# An antibody Fv against an McjB C-terminal domain protein

The surface covered by this Fv combined a mostly hydrophobic patch of strands with neighbouring loops and a short helical segment bearing charged side chains. It belonged to a microcin J25-processing protein McjB C-terminal domain-containing protein from unclassified Bacteroidota, and the sequence may represent just one domain. All structures and binding effects described here came from computational prediction, not laboratory measurement.

Target sequence: MKYAIYKVFKVSPLERNFFFNAFFTSFFIRIKLIFVPFSKYSKKIGTLNVLPEKTIDFDEVLVANIKQAIRRSVKYSLWRNKCLEQSVTAKKMLQKRNVSSTIYFGVRKNDDKLEAHAWVKIGDTFVIGEKNHDAFTVVAFYT

Starting Fv: VH: QVQLQQSGPELVRPGVSVKISCKGSGYTFSYYFMHWVKQSHAESLEWIGVIYPGNGKTNYNQKFKDKATMTVDISSSTAYLELARLTSEDSAIYYCARSVSSNLPYEYWGQGTLVTVSS VL: DIVMTQTPKFLLVSAGDKVTITCKASQSIGILLTWYQQKPGQSPKLLIYYASNRYAGVPDRFTGSGYGTDFTFTISTVQAEDLAVYFCQQGFSGPQTFGGGTKVEIK

Backbone model:
């Protein structure tokens, strides 16, 4: 129960840096998604509808750290931080580190309601949003 | 190097079933969609359906629902197409093809498997 | 099912000619249209996806355009190696139907 405080002190400096990067990036992304038209913001996410390269060499430890940082940052977010925000956060964190990735935006119809989902891949590896992605129709992707 | 290697030609009699294989290599098999396409002649491509190996979910063209069965074996990175109760109209080249998502273009195609149903 | 009507069915052209192929969808598919090339004895090859995006390694002479129901594929200066059957395909809704194909021959 009280070990949560001790966990914070036992997290490595590297893990803390990833956490704060994810935390603040997701905050600023949420602000941008509210106040900036997506057509303008999407230009900073990547190149529209460019298929990713066949294989991409990447540091699996880096990807694991990004996944964990985003997961942890969601616990402390006071703002909306769902699949869209998490995926854009992951894309931005990977861009900052010069790792090529692709964010996918999908939709599906469920009982006459339109549902949306977003996910991120590096080559053939999922970073964020793998669950149920196969049920969605991709309407745009940015590499 | 992504490669889709299909099983060899089949010569069969009417009424028999045939099972075609498509082995994927050079990528994570469970993370990509596998499509099957029938080519009856040079100017006729028909979509049979798609399977997602990650969960085994399928979506069939209604025309082929009672003819074709798609399965996968993740441990061998192989997709299968089974064609039931063959007739001469089932004689064709059958392709497997891979896509990143069910509605994205097919970047990689198998070499095709010729199925010939003799009368 | 979305019907893809592809025209013309056959073209006999000279090297250097411009080739234009059209695909018409029976309902709007946005930009979710793909063009494939199938040379004799080969599997189809991806040329253009999402109506206008050239796949990596595809020469600049191949272009695509269109939105909604009307799509155009163009070879600006056809070469002998472009002898093939060309297919459009919609990716908007299952079944992912193909056009009837266009055979391009070079005289």
């Amino acid at each position: 129960m009280k070990y949560a405080i001790y966990k914070v002190f036992k997290v490595s400096p590297l893990e803390r840096n990833f956490f704060f990067n994810a935390f603040f990036t997701s905050f600023f992304i949420r602000i941008k998604l509210i106040f900036v038209p997506f057509s303008k913001y999407s230009k900073k996410i990547g190149t529209l509808n460019v298929l990713p390269e066949k294989t991409i060499d990447f540091d699996e430890v880096l990807v694991a750290n990004i996944k964990q940082a985003i997961r942890r940052s969601v616990k402390y977010s006071l703002w909306r931080n769902k699949c869209l925000e998490q995926s854009v956060t992951a894309k931005k964190m990977l861009q900052k580190r010069n790792v090529s990735s692709t964010i996918y935006f999908g939709v599906r119809k469920n009982d006459d309601k339109l549902e949306a989902h977003a996910w991120v891949k590096i080559g053939d590896t999922f970073v964020i949003g793998e669950k149920n992605h196969d049920a969605f129709t991709v309407v745009a992707f940015y590499t | 190097q992504v490669q889709l290697q299909q099983s060899g030609p089949e010569l069969v009699r009417p009424g028999v079933s045939v099972k075609i294989s498509c082995k994927g290599s050079g990528y994570t098999f469970s993370y990509y969609f596998m499509h099957w396409v029938k080519q009856s002649h040079a100017e006729s491509l028909e979509w049979i359906g798609v399977i997602y190996p990650g969960n085994g979910k399928t979506n069939y063209n209604q025309k082929f629902k009672d003819k074709a069965t798609m399965t996968v074996d993740i441990s061998s990175s192989t997709a299968y197409l089974e064609l039931a109760r063959l007739t001469s109209e089932d004689s064709a080249i059958y392709y497997c093809a891979r896509s990143v998502s069910s509605n994205l273009p097919y970047e990689y195609w198998g070499q095709g498997t010729l199925v010939t149903v003799s009368s | 099912d979305i019907v893809m009507t592809q025209t013309p069915k056959f073209l006999l052209v000279s090297a250097g000619d411009k080739v234009t192929i059209t695909c018409k969808a029976s309902q709007s598919i946005g930009i979710l249209l793909t063009w494939y090339q199938q040379k004799p004895g080969q599997s189809p090859k991806l040329l253009i996806y999402y109506a206008s995006n050239r796949y990596a390694g595809v020469p600049d002479r191949f272009t695509g355009s269109g939105y909604g129901t009307d799509f155009t594929f163009t070879i600006s200066t056809v070469q002998a190696e472009d002898l093939a059957v060309y297919f459009c395909q919609q990716g908007f809704s299952g079944p992912q139907t193909f056009g009837g194909g266009t055979k391009v021959e070079i005289k």

Numbering runs sequentially along each chain rather than following an antibody scheme, and binder residues are marked VH or VL. Each design was made from, and compared with, the incumbent, the best design up to that point.

## The Asp134 helix, the Leu51 loop and the strands

VH N55K replaced a CDR-H2 asparagine that hydrogen-bonded to target Asp134. In the model, the mutation appeared to leave the Fv worse at binding. The lysine formed a salt bridge with Asp134, while contact with target Lys54 passed from VH Tyr108 to VH Val2. These contacts did not explain the loss, although immobilizing and desolvating a flexible lysine can cost more than an exposed ion pair returns.

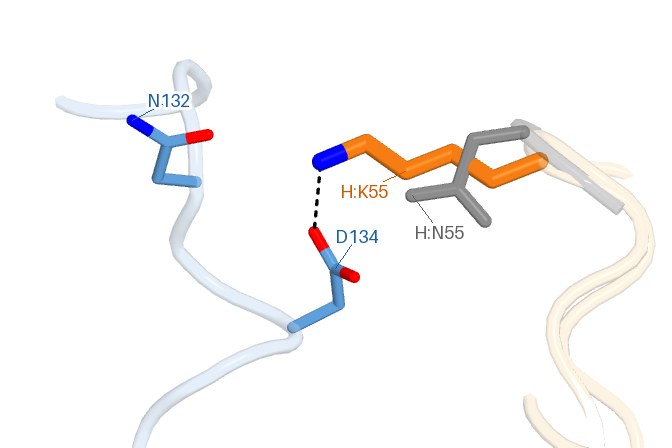
VH N55K beside target Asn132 and Asp134, with the old side chain in gray, the new one in orange and target residues in blue. Only one of the repeated predictions is pictured each time, with dashes for its possible hydrogen bonds; the text goes by what most predictions agree on, which may be fewer bonds.

VL L32V and VL Y49F were tried together. VL Leu32 grazed target Val138, while the framework residue VL Tyr49 lay against target Asn49 and Leu51 and hydrogen-bonded to their backbone. Predicted affinity decreased sharply, and the model could no longer place the Fv reliably. Losing the tyrosine hydroxyl was a plausible cause, but neither mutation was tested alone.

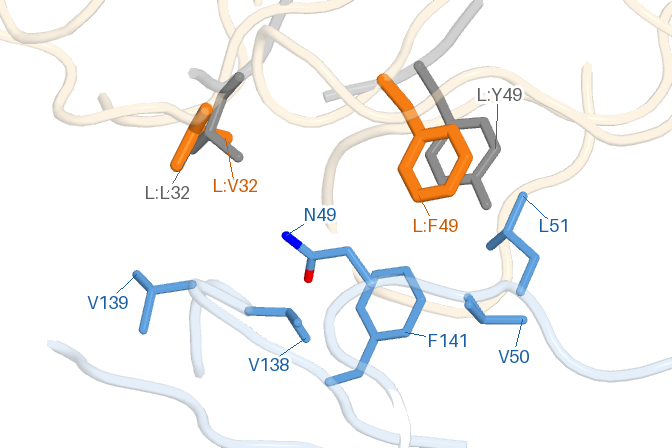
VL Y49F and L32V near target Asn49, Leu51, Val138 and Val139.

VH L104F enlarged a CDR-H3 leucine nestled against target Tyr104 and Phe141. It was a large predicted loss for binding, leaving no dependable arrangement of the complex. The space beside these target rings probably suited a branched aliphatic side chain better than a wider, rigid one.

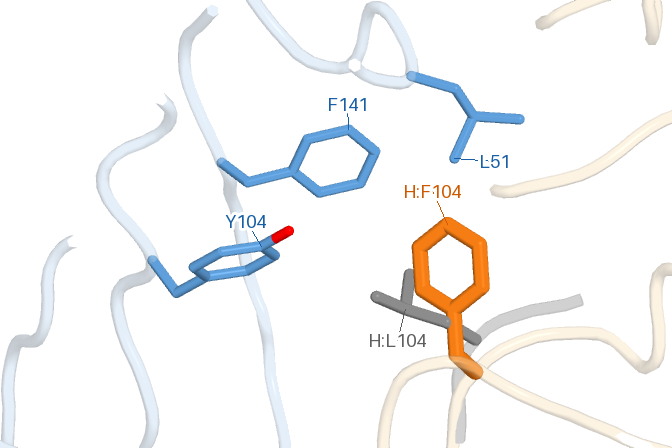
VH L104F with target Leu51, Tyr104 and Phe141.

VH F33S and VL Y55R removed rings that rested on target Asp134 and Leu51, respectively. With the Fv so modified, its expected affinity fell steeply and its position became uncertain. Serine offered little surface for packing, and arginine brought a charge toward a hydrophobic residue, so either could have been responsible.

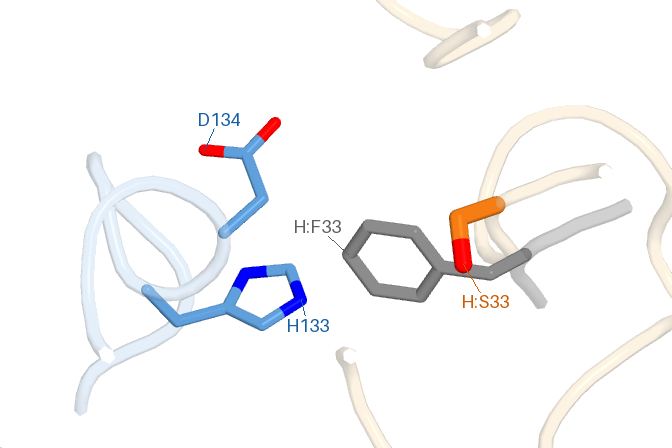
VH F33S near target His133 and Asp134.

VH Y52T shortened a tyrosine that covered target His133 and Asp134 and hydrogen-bonded to the histidine. The complex was predicted to form far less readily, with no convincing binding geometry. Threonine kept a hydroxyl but presumably lacked the reach and breadth to cover this helix.

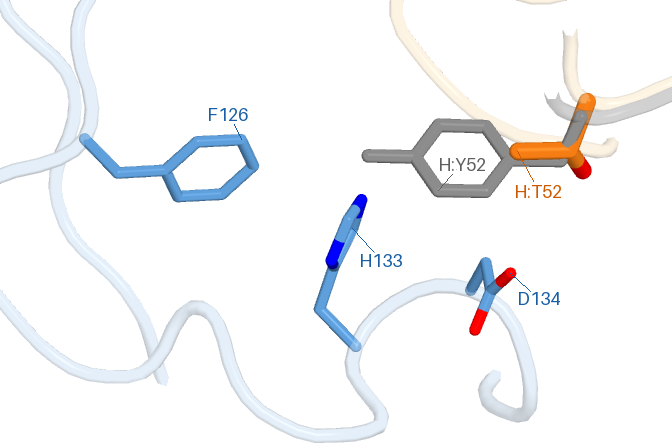
VH Y52T with target Phe126, His133 and Asp134.

VL Y49N and VL N53Y altered the tyrosine that held the backbone of target Asn49 and Leu51, along with an asparagine that brushed target Leu48 and Asn49. Under these mutations, predicted binding was much worse and the docking unreliable. Both designs lacking VL Tyr49 had now fared badly, suggesting that it mattered, though each carried a second change.

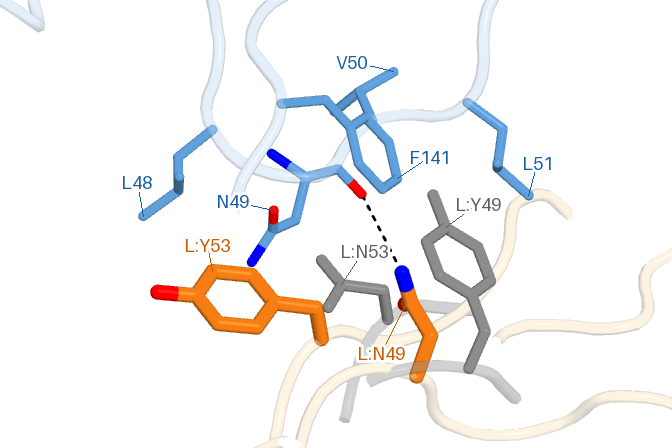
VL Y49N and N53Y beside target Leu48, Asn49, Val50, Leu51 and Phe141.

## The Asp124 loop and the contacts around it

VH Y31I replaced a CDR-H1 tyrosine lying against target Asp124 and Phe126. In the model, it appeared to make the Fv a better binder, and this design became the incumbent. Isoleucine touched the same residues, so the contacts gave no clear explanation. A compact hydrophobic side chain may simply have fitted more comfortably beside Phe126.

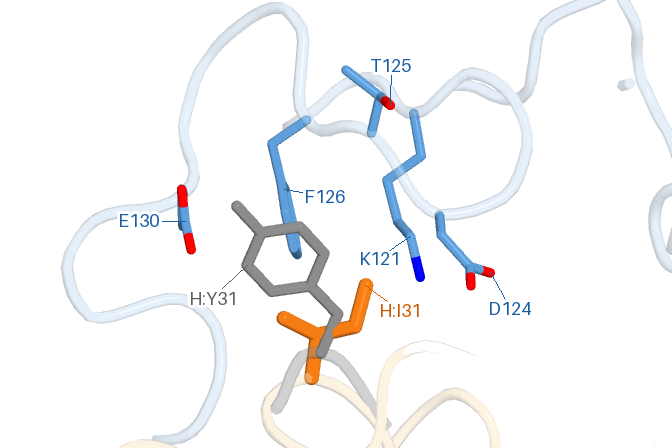
VH Y31I among target Lys121, Asp124, Thr125, Phe126 and Glu130.

VH Y52K and VH Y108L changed the tyrosine over target His133 and Asp134 and another that skimmed target Lys54. Computed affinity dropped far below the incumbent's, and no trustworthy complex emerged. A possible charge pairing with Asp134 apparently did not make up for the missing ring, although VH Y108L may have contributed.

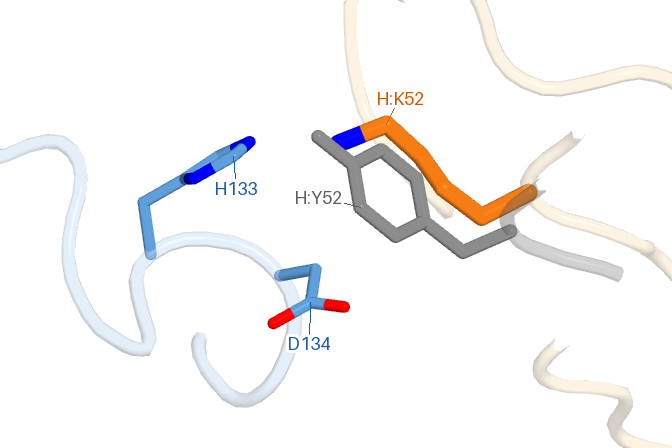
VH Y52K facing target His133 and Asp134.

VH G26E and VH N103Q came as a pair. The backbone of VH Gly26 hydrogen-bonded to target Lys54, while VH Asn103 sat against target Thr137 and Val138 and hydrogen-bonded to the latter's backbone. The pair was a heavy predicted loss for binding, with the Fv's placement unresolved. The longer glutamine may have overshot its backbone partner, or glutamate may have disfavored a loop shape that glycine allowed.

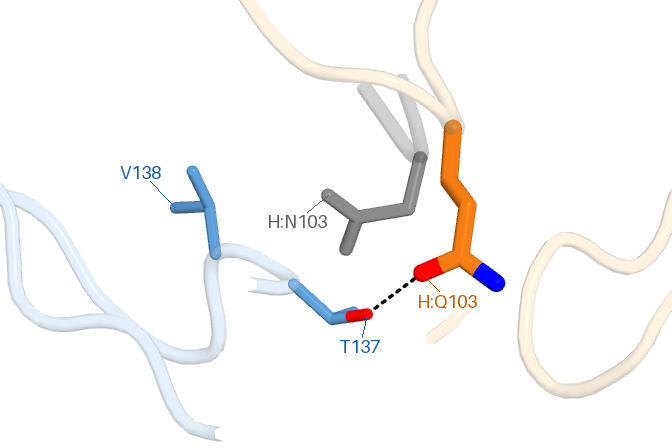
VH N103Q next to target Thr137 and Val138.

VH Y32F and VH P105S altered a tyrosine that touched and hydrogen-bonded to target Asp124, and a proline in glancing contact with target Leu51. Modelled affinity fell sharply, and the binding mode was left in doubt. Phenylalanine could not donate a hydrogen bond to the aspartate, and serine may have loosened CDR-H3, but these effects could not be separated.

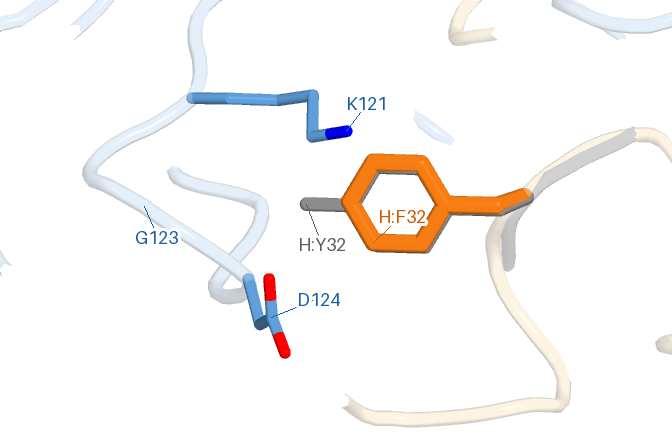
VH Y32F laid onto the earlier design's pose, with target Lys121, Gly123 and Asp124.

VH Y52N and VH L104W replaced the tyrosine on target His133 and Asp134 and the leucine against target Phe141. The complex was expected to form much less readily, and the model settled on no reliable structure. This agreed with the earlier single mutations, in which shrinking the former residue or enlarging the latter had each been costly.

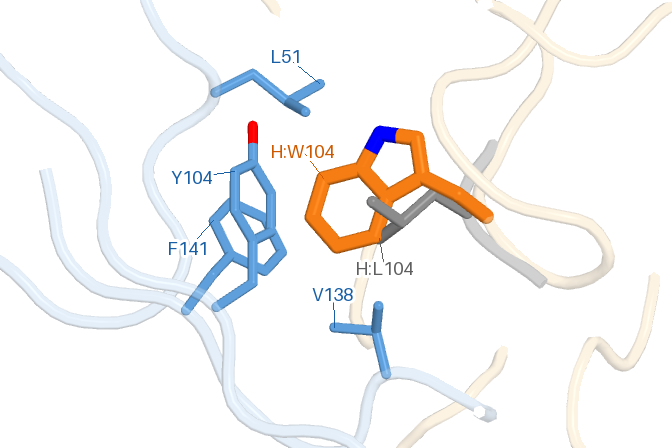
VH L104W laid onto the earlier design's pose, with target Leu51, Tyr104, Val138 and Phe141.

## CDR-H3, the light-chain loops and the rim

VH V100I and VL L32F enlarged a valine that touched target Tyr104 and a leucine that had no consistent target contact in the incumbent. Under these mutations, predicted binding was better, and both were carried forward. VH Ile100 kept Tyr104 and also reached target Pro52, while VL Phe32 met target Val139. Each plausibly covered more hydrophobic surface, though their separate contributions were unknown.

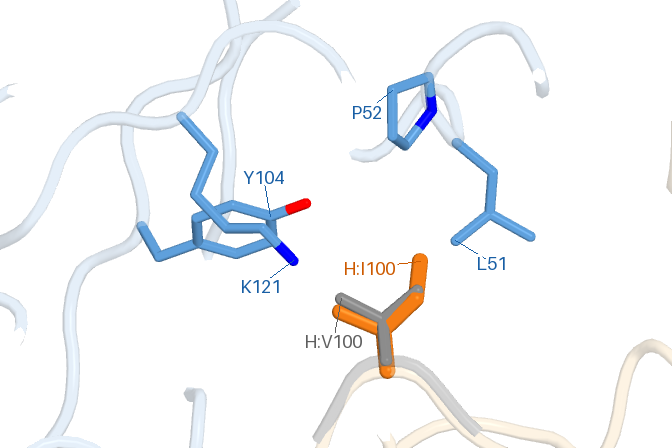
VH V100I with target Leu51, Pro52, Tyr104 and Lys121.

VL I31Y and VL G91S changed residues in CDR-L1 and CDR-L3 that made no lasting contact with the target. In the model, they appeared to improve binding, giving a new incumbent. VL Tyr31 hydrogen-bonded to the backbone of target Val139, and VH Leu104 gained contact with target Val138. The tyrosine offered the more direct explanation, but VL Ser91, still without a steady contact, could have helped indirectly.

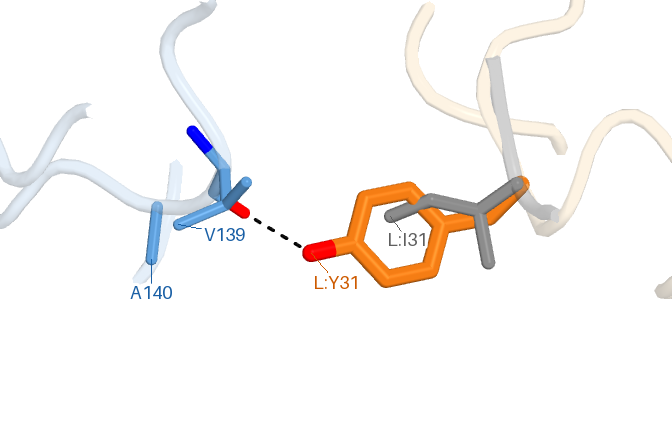
VL I31Y beside target Val139 and Ala140.

VH Y106F removed the hydroxyl from a CDR-H3 tyrosine that did not consistently touch the target. Predicted affinity roughly matched that of the incumbent, which was retained. Phenylalanine also made no stable contact, suggesting that the hydroxyl contributed little.

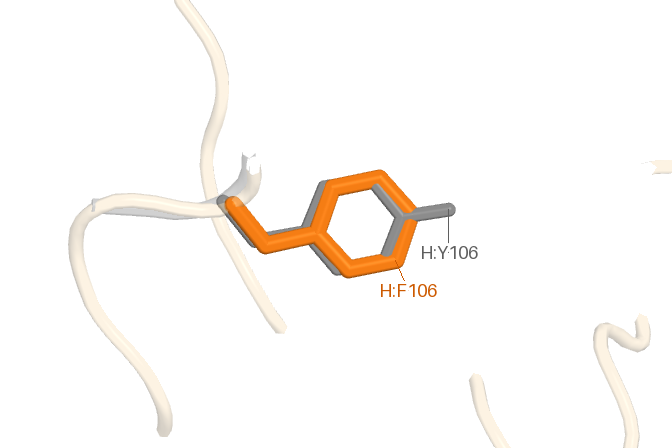
VH Y106F, with no target residue close enough to be drawn.

VH Y52M and VH Y108E were combined. VH Tyr52 still covered target His133 and Asp134, now without its hydrogen bond, and VH Tyr108 grazed target Lys54. The pair was a predicted loss for binding and was not kept. VH Met52 touched Asp134 but not His133, VH Glu108 formed a salt bridge with Lys54, and packing against target Val138 shifted from VH Asn103 to VH Ser101. Poorer coverage of the helix may have outweighed the ion pair, in line with the other replacements of VH Tyr52.

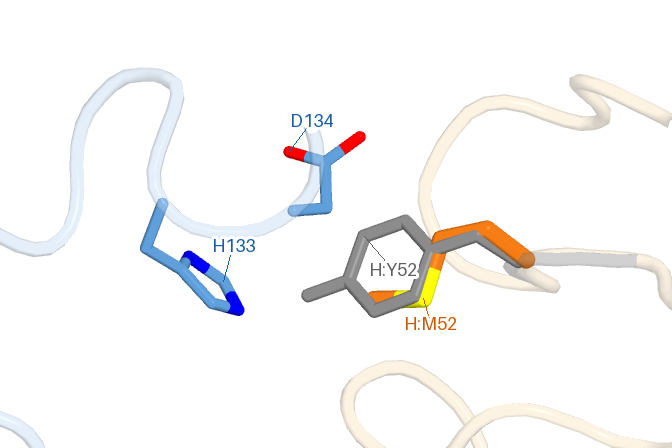
VH Y52M near target His133 and Asp134.

## What this surface wanted

The best design carried VH Y31I and V100I with VL I31Y, L32F and G91S. It was predicted to bind far better than the starting Fv, through a confidently modelled interface.

Final Fv: VH: QVQLQQSGPELVRPGVSVKISCKGSGYTFSIYFMHWVKQSHAESLEWIGVIYPGNGKTNYNQKFKDKATMTVDISSSTAYLELARLTSEDSAIYYCARSISSNLPYEYWGQGTLVTVSS VL: DIVMTQTPKFLLVSAGDKVTITCKASQSIGYFLTWYQQKPGQSPKLLIYYASNRYAGVPDRFTGSGYGTDFTFTISTVQAEDLAVYFCQQSFSGPQTFGGGTKVEIK

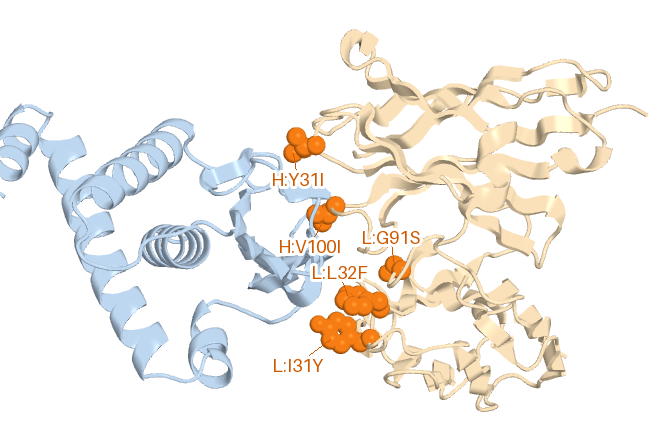
The whole final complex, with the target in pale blue, the binder in pale orange and side chains that differ from the start as orange spheres.

The clearest preferences in the predictions came from single mutations: tyrosine at VH 52 over target His133 and Asp134, asparagine at VH 55 beside Asp134, leucine at VH 104 against target Phe141, and isoleucine at VH 31 near target Phe126.

Paired mutations gave more tentative support to polar groups that reached the target's backbone, namely VL Tyr49 at Asn49 and Leu51, VH Asn103 at Val138, and VL Tyr31 at Val139. They similarly favored VH Tyr32 hydrogen-bonding to target Asp124, rings at VH 33 and VL 55, and fuller hydrophobic packing from VH Ile100 and VL Phe32. VH Thr28 at target Asp124, VH Glu107 at target Leu51 and VL Tyr50 at target Val138 and Phe141 also carried the interface but were never varied.

The predictions argued against an aromatic at VH 104, against giving up the ring at VH 52, and against trading established contacts for charge pairs, since neither design with a new salt bridge improved on its incumbent.